A minibinder for a beta-propeller surface

How can a helix cover hydrophobic side chains on beta strands while also meeting the polar backbone and charges around them? That was the problem posed by a site on an RSE1/DDB1/CPSF1 first beta-propeller domain-containing protein from Dinophyceae.

The target sequence: MSFGVFQQLAPSAVVDCSTFASFTSPDASNLVLCRGDRLEVYHLLQKQNRLRLAFATNLAGRVEALATIRPRPGAPENLVILFRRASYLVVVRYEQALGSIQTCGQHLLISSAVS

The starting minibinder, 94 residues long: SNLNEMLKSILSLFKLVEVAFKKGAKVETIENIFEILGIFVESSENFTEEQKEIIKEKIKELEKLIESNPDTEEIKKIKELFEKLKKELEKILN

Structure prediction before any mutation:
């Protein structure tokens, strides 16, 4: 992936954070952007050096940071979203039937003791 | 390989907790990230020696970050949680 594409988007687009992930499918090349309280997920068309929007959705607030985790071999990556004001963490996956995100059961991913 | 994918997840979580700490996240949020991190390291028991050293370096970096702050009640609690995480990870990395 090219850092040039990332830099070209950041200054003029008011991008709060971004990451690359195989989010929409195990083999996908996605760029995930957070702008204000919106999450935008793109397909990277590397041979064409282009981006194609896969979907966009509103979040509960502005995002402070993203992490990517792969829960099992061959699965798409999930996003761990840290919201601003730093008191709220959500794990989300892509849900094909929705064409958007779905919250994972945080209890199952973190620990049963946290329930 | 599968181990490279697990290492990628682990490194991403170390970055996340670094940002959370620098941005003043609540202790509970940092604890949650530590718990996810522990789960991923425990799931990847067959790290190479090179991979273990990468993770150990990240642990040291995080320790330095935490120690560089005034010892408020929140920082004391985060240190306690971090020491628990460190002990758990050392069982796997050593």
């Amino acid at each position: 992936m090219s850092f040039g594409v990332f830099q070209q988007l950041a200054p003029s687009a008011v991008v709060d954070c971004s990451t690359f992930a195989s989010f929409t499918s195990p083999d996908a090349s996605n760029l995930v952007l957070c702008r204000g309280d919106r999450l935008e997920v793109y397909h990277l068309l590397q041979k064409q050096n282009r981006l194609r929007l896969a979907f966009a959705t509103n979040l509960a607030g502005r995002v402070e940071a993203l992490a990517t985790i792969r829960p099992r071999p061959g699965a798409p990556e999930n996003l761990v979203i840290l919201f601003r004001r730093a008191s709220y963490l959500v794990v989300v996956r892509y849900e094909q039937a929705l064409g958007s995100i779905q919250t994972c059961g945080q209890h199952l991913l973190i620990s049963s003791a946290v329930s | 390989s599968n181990l490279n994918e697990m290492l990628k997840s682990i490194l991403s979580l170390f970055k996340l907790v670094e940002v959370a700490f620098k941005k003043g996240a609540k202790v509970e949020t940092i604890e949650n990230i530590f718990e996810i991190l522990g789960i991923f390291v425990e799931s990847s028991e067959n790290f190479t020696e090179e991979q273990k050293e990468i993770i150990k370096e990240k642990i040291k970096e995080l320790e330095k970050l935490i120690e560089s702050n005034p010892d408020t009640e929140e920082i004391k609690k985060i240190k306690e949680l971090f020491e628990k995480l460190k002990k758990e990870l050392e069982k796997i990395l050593n």

All structures and binding changes here were predicted by computation, and none was confirmed by measurement. The binder's first helix lay along the target from Glu64 to Pro73, and its second reached target Ser87, Leu89 and Ile110. Each round made swaps in the running best binder.

Round one tried S9T+T29M. In the first helix, Ser9 rested on target Ile69 and hydrogen-bonded to the Arg70 backbone; in the second, Thr29 bonded to the backbone of target Ser87. The result was predicted to be a far looser binder than the running best. No reliable pose emerged, and neither swap could be blamed alone.

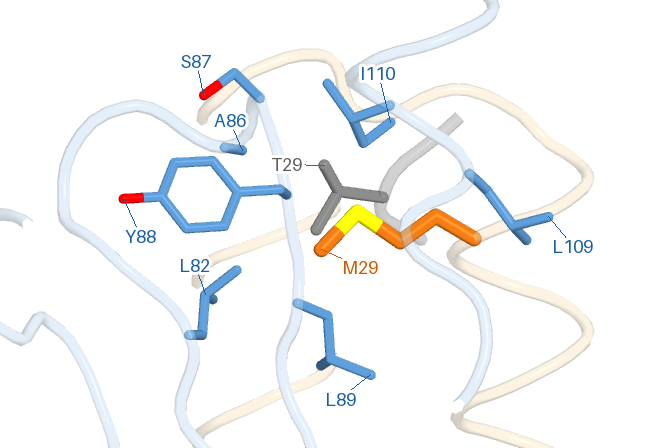
T29M near target Ser87, Tyr88 and Leu89, with the old side chain gray, the new one orange and target residues blue. Each close-up shows one of several predicted models, with close polar atoms joined by dashes; the text counts only contacts that most of the models share.

Round two made L13I, where the first helix's Leu13 lay against target Ile69. The predicted effect on binding was unfavorable. Isoleucine still met Ile69, and binder Phe40 gained target Leu109, so the contacts did not explain the loss. Branching near the backbone may have suited the helix less well.

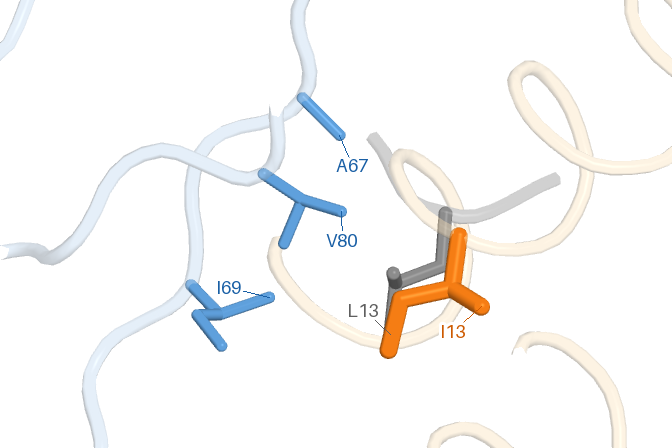
L13I beside target Ala67, Ile69 and Val80.

Round three brought S12H+E35V. The first helix's Ser12 hydrogen-bonded to the backbone of target Thr68; the second helix's Glu35 had no lasting partner. Following these swaps, the modelled complex showed impaired binding. Histidine kept that bond and added another to Thr68, while valine grazed target Gln106, leaving no obvious cause.

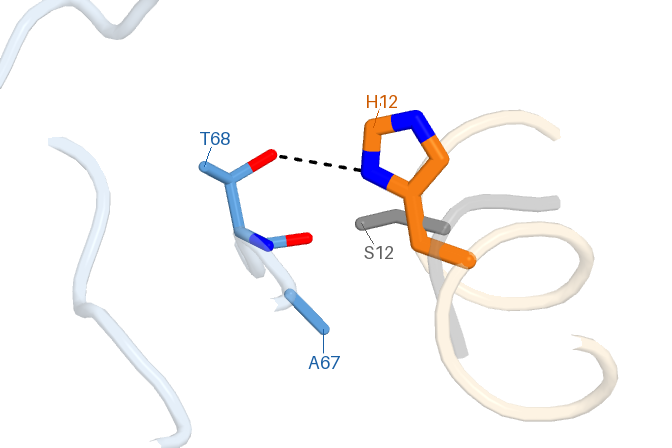
S12H beside target Ala67 and Thr68.

Next came L16Y, at a first-helix leucine nestled among target Ala65, Ala67, Val80 and Leu82. The bottom line was much poorer predicted binding. The variant could not be placed with confidence; probably this hydrophobic patch had no room for a hydroxyl-bearing ring.

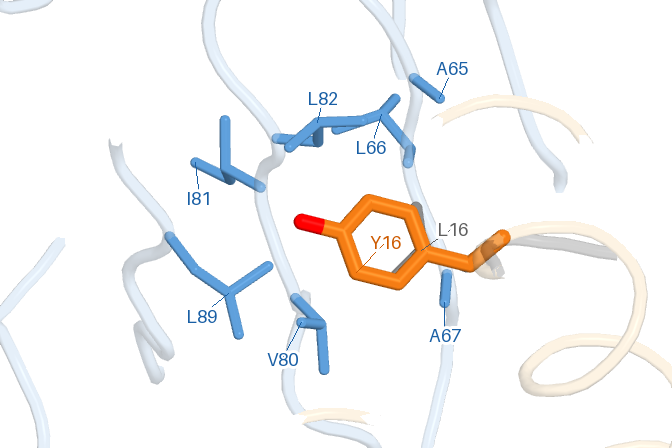
L16Y laid onto the earlier pose, among target Ala65, Ala67, Val80 and Leu82.

Round five evaluated L13F, again replacing the leucine on target Ile69. This was computed to be a far looser binder than the running best. Its pose was uncertain. Taken with L13I, it suggested that leucine's shape mattered beyond hydrophobicity alone.

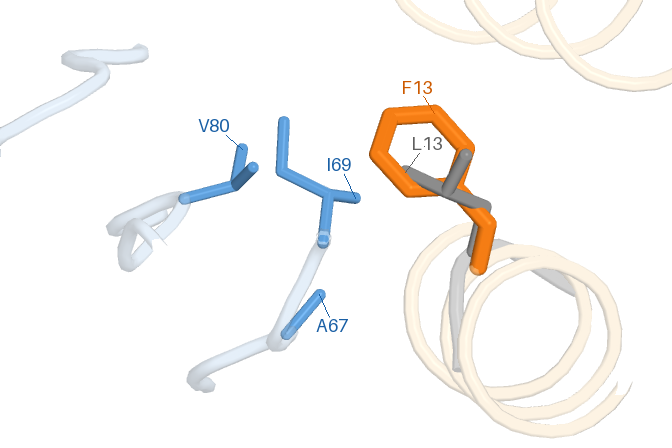
L13F laid onto the earlier pose, beside target Ala67, Ile69 and Val80.

Round six made E35L, at the glutamate lacking a steady target partner. The predicted effect on binding was essentially null, and the swap was not kept. Leucine settled against target Ile110, but that extra hydrophobic contact apparently added little.

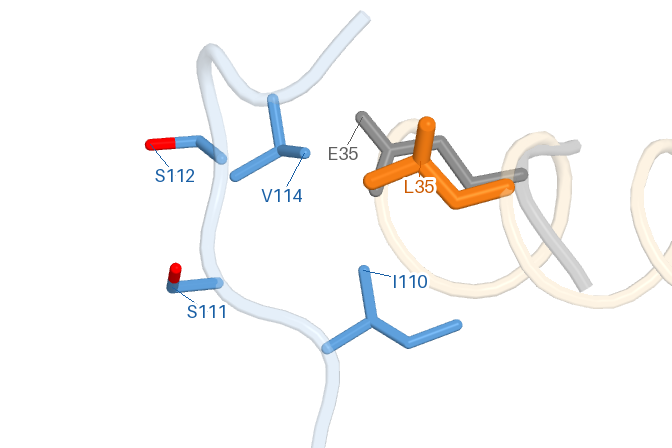
E35L near target Ile110, Ser111, Ser112 and Val114.

Round seven combined K23R+I33T. The first helix's Lys23 formed a salt bridge with target Glu64, and the second helix's Ile33 leaned on target Leu89. Afterward, the modelled complex showed greatly impaired binding. Arginine kept the bridge but approached positively charged target Arg84; threonine only brushed Leu89, although binder Phe40 gained target Leu109. Repulsion, lost hydrophobic cover or both could have been responsible.

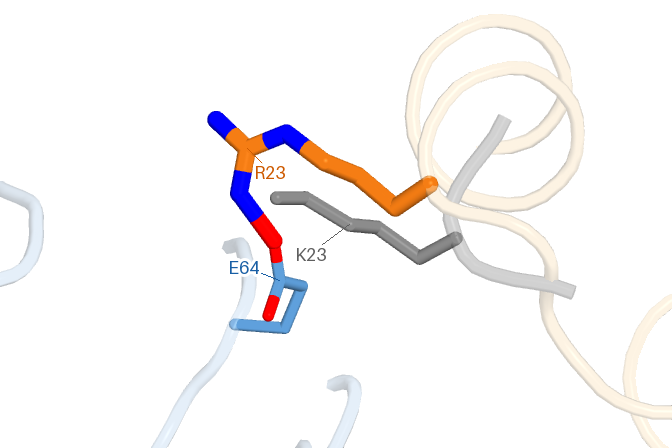
K23R beside target Glu64.

Round eight tried N32W, where the second helix's Asn32 just reached target Leu89. The verdict was poorer predicted binding. Both tryptophan and binder Thr29 now pressed against Leu89, and binder Glu5 no longer sat near target Glu77. These seemingly helpful changes did not account for the loss.

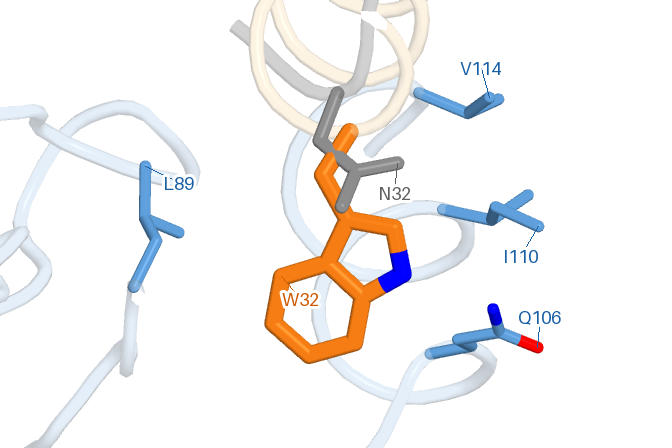
N32W near target Leu89, Gln106 and Ile110.

Round nine evaluated A25S+I55V. Ala25, in the loop between the first two helices, grazed target Ala86; the third helix's Ile55 made no lasting target contact. The result was a predicted tighter binder, and both swaps entered the running best. Serine lightly touched target Leu82 and Ser87, valine stayed off the interface, and binder Ile36 gained target Gln106. The helices may have settled slightly differently, but neither swap could be credited alone.

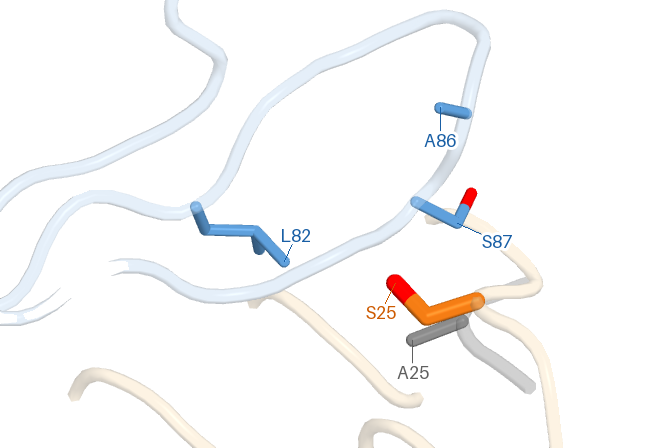
A25S near target Leu82, Ala86 and Ser87.

Round ten made N32E, at an asparagine now skimming target Leu89 and Gln106. The predicted effect was favorable, and the swap was carried forward. Glutamate merely brushed Leu89, while the binder lost its Lys23 salt bridge and its new Ile36 contact. The interface offered no explanation; perhaps glutamate supported an exposed stretch of helix better than asparagine or tryptophan.

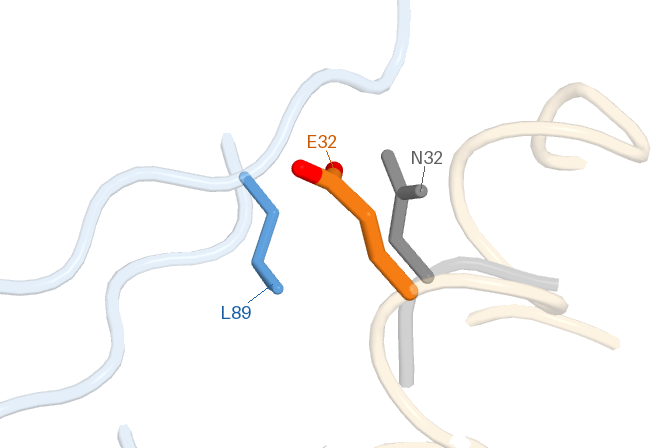
N32E beside target Leu89.

Round eleven brought L16I+L65Y. Binder Leu16 occupied the patch of target Ala65, Ala67, Val80 and Leu82, while the third helix's Leu65 had no regular target partner. Following these swaps, predicted binding was greatly impaired. Isoleucine met the same residues, tyrosine found none, and the binder's Lys23 bridge returned. Subtler fit or folding may have suffered, through either swap.

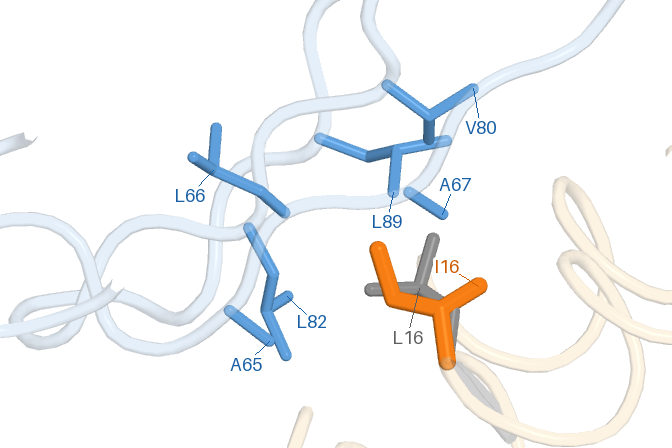
L16I among target Ala65, Ala67, Val80 and Leu82.

Round twelve tried S12W+T29H. Binder Ser12 bonded to target Thr68's backbone; binder Thr29 bonded to target Ser87's backbone and rested against Ser87 and Tyr88. The bottom line was far poorer computed binding. The binder adopted a different pose, with tryptophan on target Phe20 and Leu44 and histidine hydrogen-bonded to target Arg50. One or both larger residues probably did not fit the original arrangement.

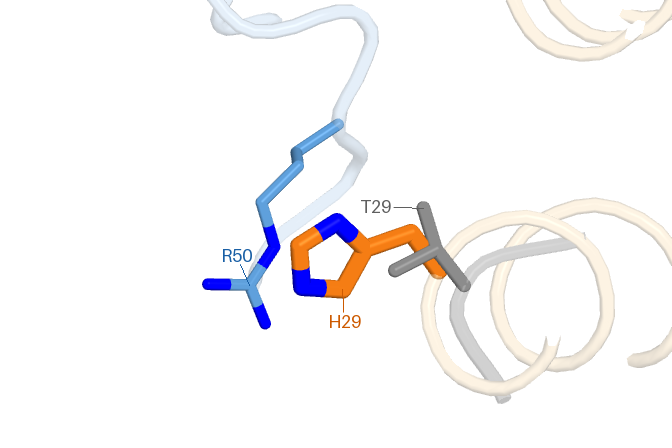
T29H beside target Arg50, with the old binder laid onto the new pose.

Round thirteen evaluated F40L, where the second helix's Phe40 covered target Ile69 and Arg70. This was predicted to be a looser binder than the running best. Leucine kept Ile69 and reached target Ile110 but lost Arg70, while binder Asn2 regained target Pro73. The broader ring seemed better suited to spanning Ile69 and Arg70.

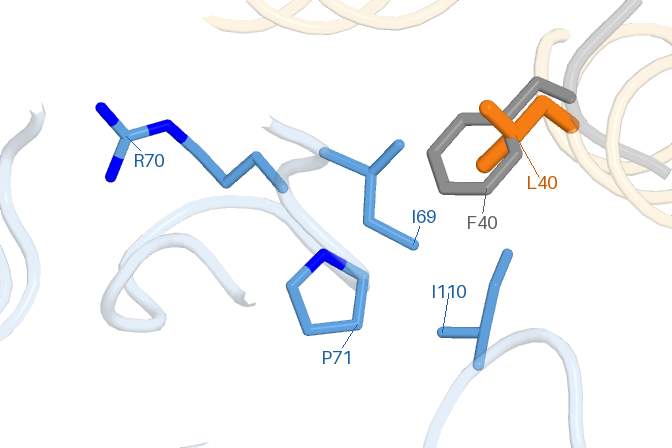
F40L near target Ile69, Arg70, Pro71 and Ile110.

Round fourteen combined S9D+K26R. Binder Ser9 met target Ile69 and the Arg70 backbone; the binder's loop residue Lys26 grazed target Ala86 and Ser87. The computed effect on binding was unfavorable. Aspartate kept serine's contacts but sat near negatively charged target Glu77, and binder Ser12 lost its backbone bond. Those costs may have outweighed arginine's new bond to the Ala86 backbone, along with the binder's restored Lys23 bridge and Ala20 contact with target Leu82.

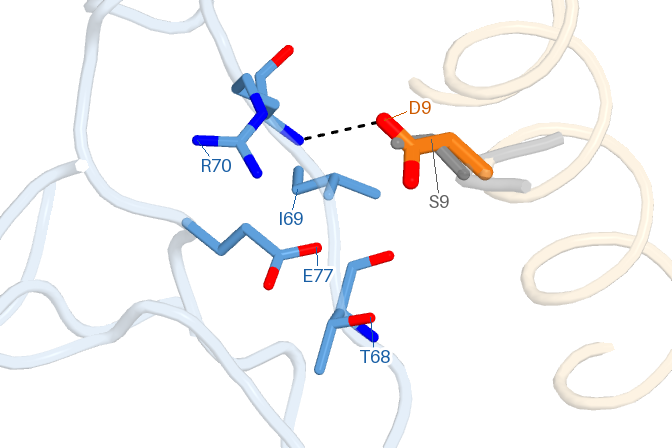
S9D near target Thr68, Ile69, Arg70 and Glu77.

Round fifteen made M6L, where the first helix's Met6 lightly touched target Arg70. Following this swap, the modelled complex showed improved binding, giving a new running best. Leucine had no steady target contact, but binder Asn2 now rested on target Pro73. The benefit was probably indirect, perhaps through how the start of the helix sat.

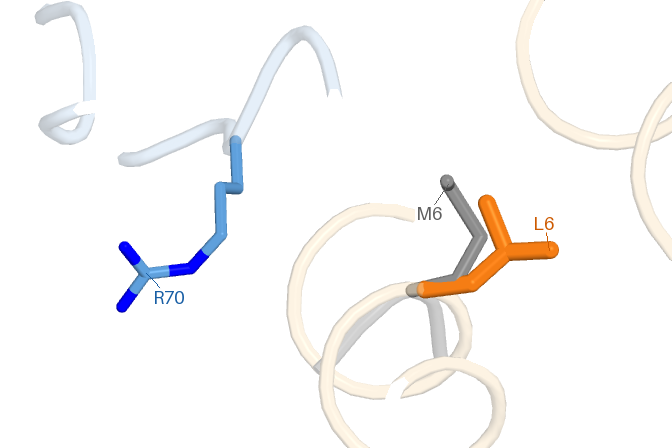
M6L near target Arg70.

Round sixteen tried S12K, at the serine bonded to target Thr68's backbone. The verdict was much poorer predicted binding. Lysine lay against Thr68, hydrogen-bonded to it and formed a salt bridge with target Glu77, and the binder's Lys23 bridge returned. But the backbone bond vanished, and binder Glu5 stopped packing against target Arg70. Since histidine had kept that bond in another losing design, small size probably mattered too.

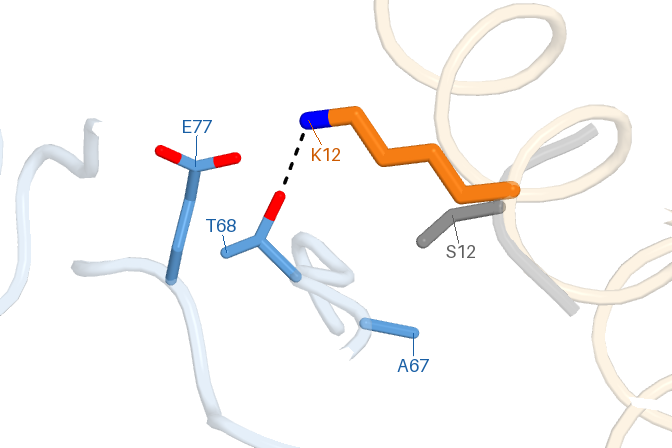
S12K near target Ala67, Thr68 and Glu77.

The overall best carried M6L+A25S+N32E+I55V and was predicted to bind far better than the start, with a confidently modelled interface.

Its sequence: SNLNELLKSILSLFKLVEVAFKKGSKVETIEEIFEILGIFVESSENFTEEQKEIVKEKIKELEKLIESNPDTEEIKKIKELFEKLKKELEKILN

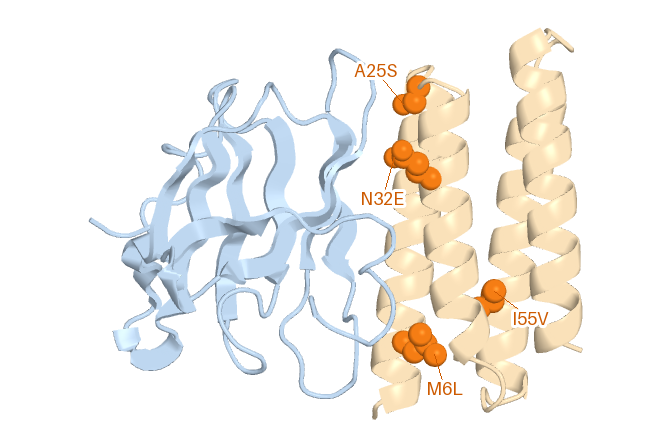
The whole final complex, with the target pale blue, the binder pale orange and side chains that differ from the start as orange spheres.

So what did this target want? The predictions favored a closely fitted hydrophobic center: binder Leu13 on target Ile69, Leu16 in the patch around target Val80, Phe40 across target Ile69 and Arg70, and probably Ile33 on target Leu89. Around it, they favored the binder's small, polar Ser9, Ser12 and Thr29, each bonded to target backbone, although only Ser12 was changed alone. Binder Glu5 and Lys8 completed the final interface with salt bridges to target Arg70 and Glu77.

The predicted gains came from modest swaps at or beyond the interface's edge. The predictions argued against reshaping the central leucines, enlarging the small polar residues or putting tryptophan at binder position 32, and more tentatively against placing like charges near target Glu77 or Arg84. An extra contact or salt bridge was no guarantee of better predicted binding.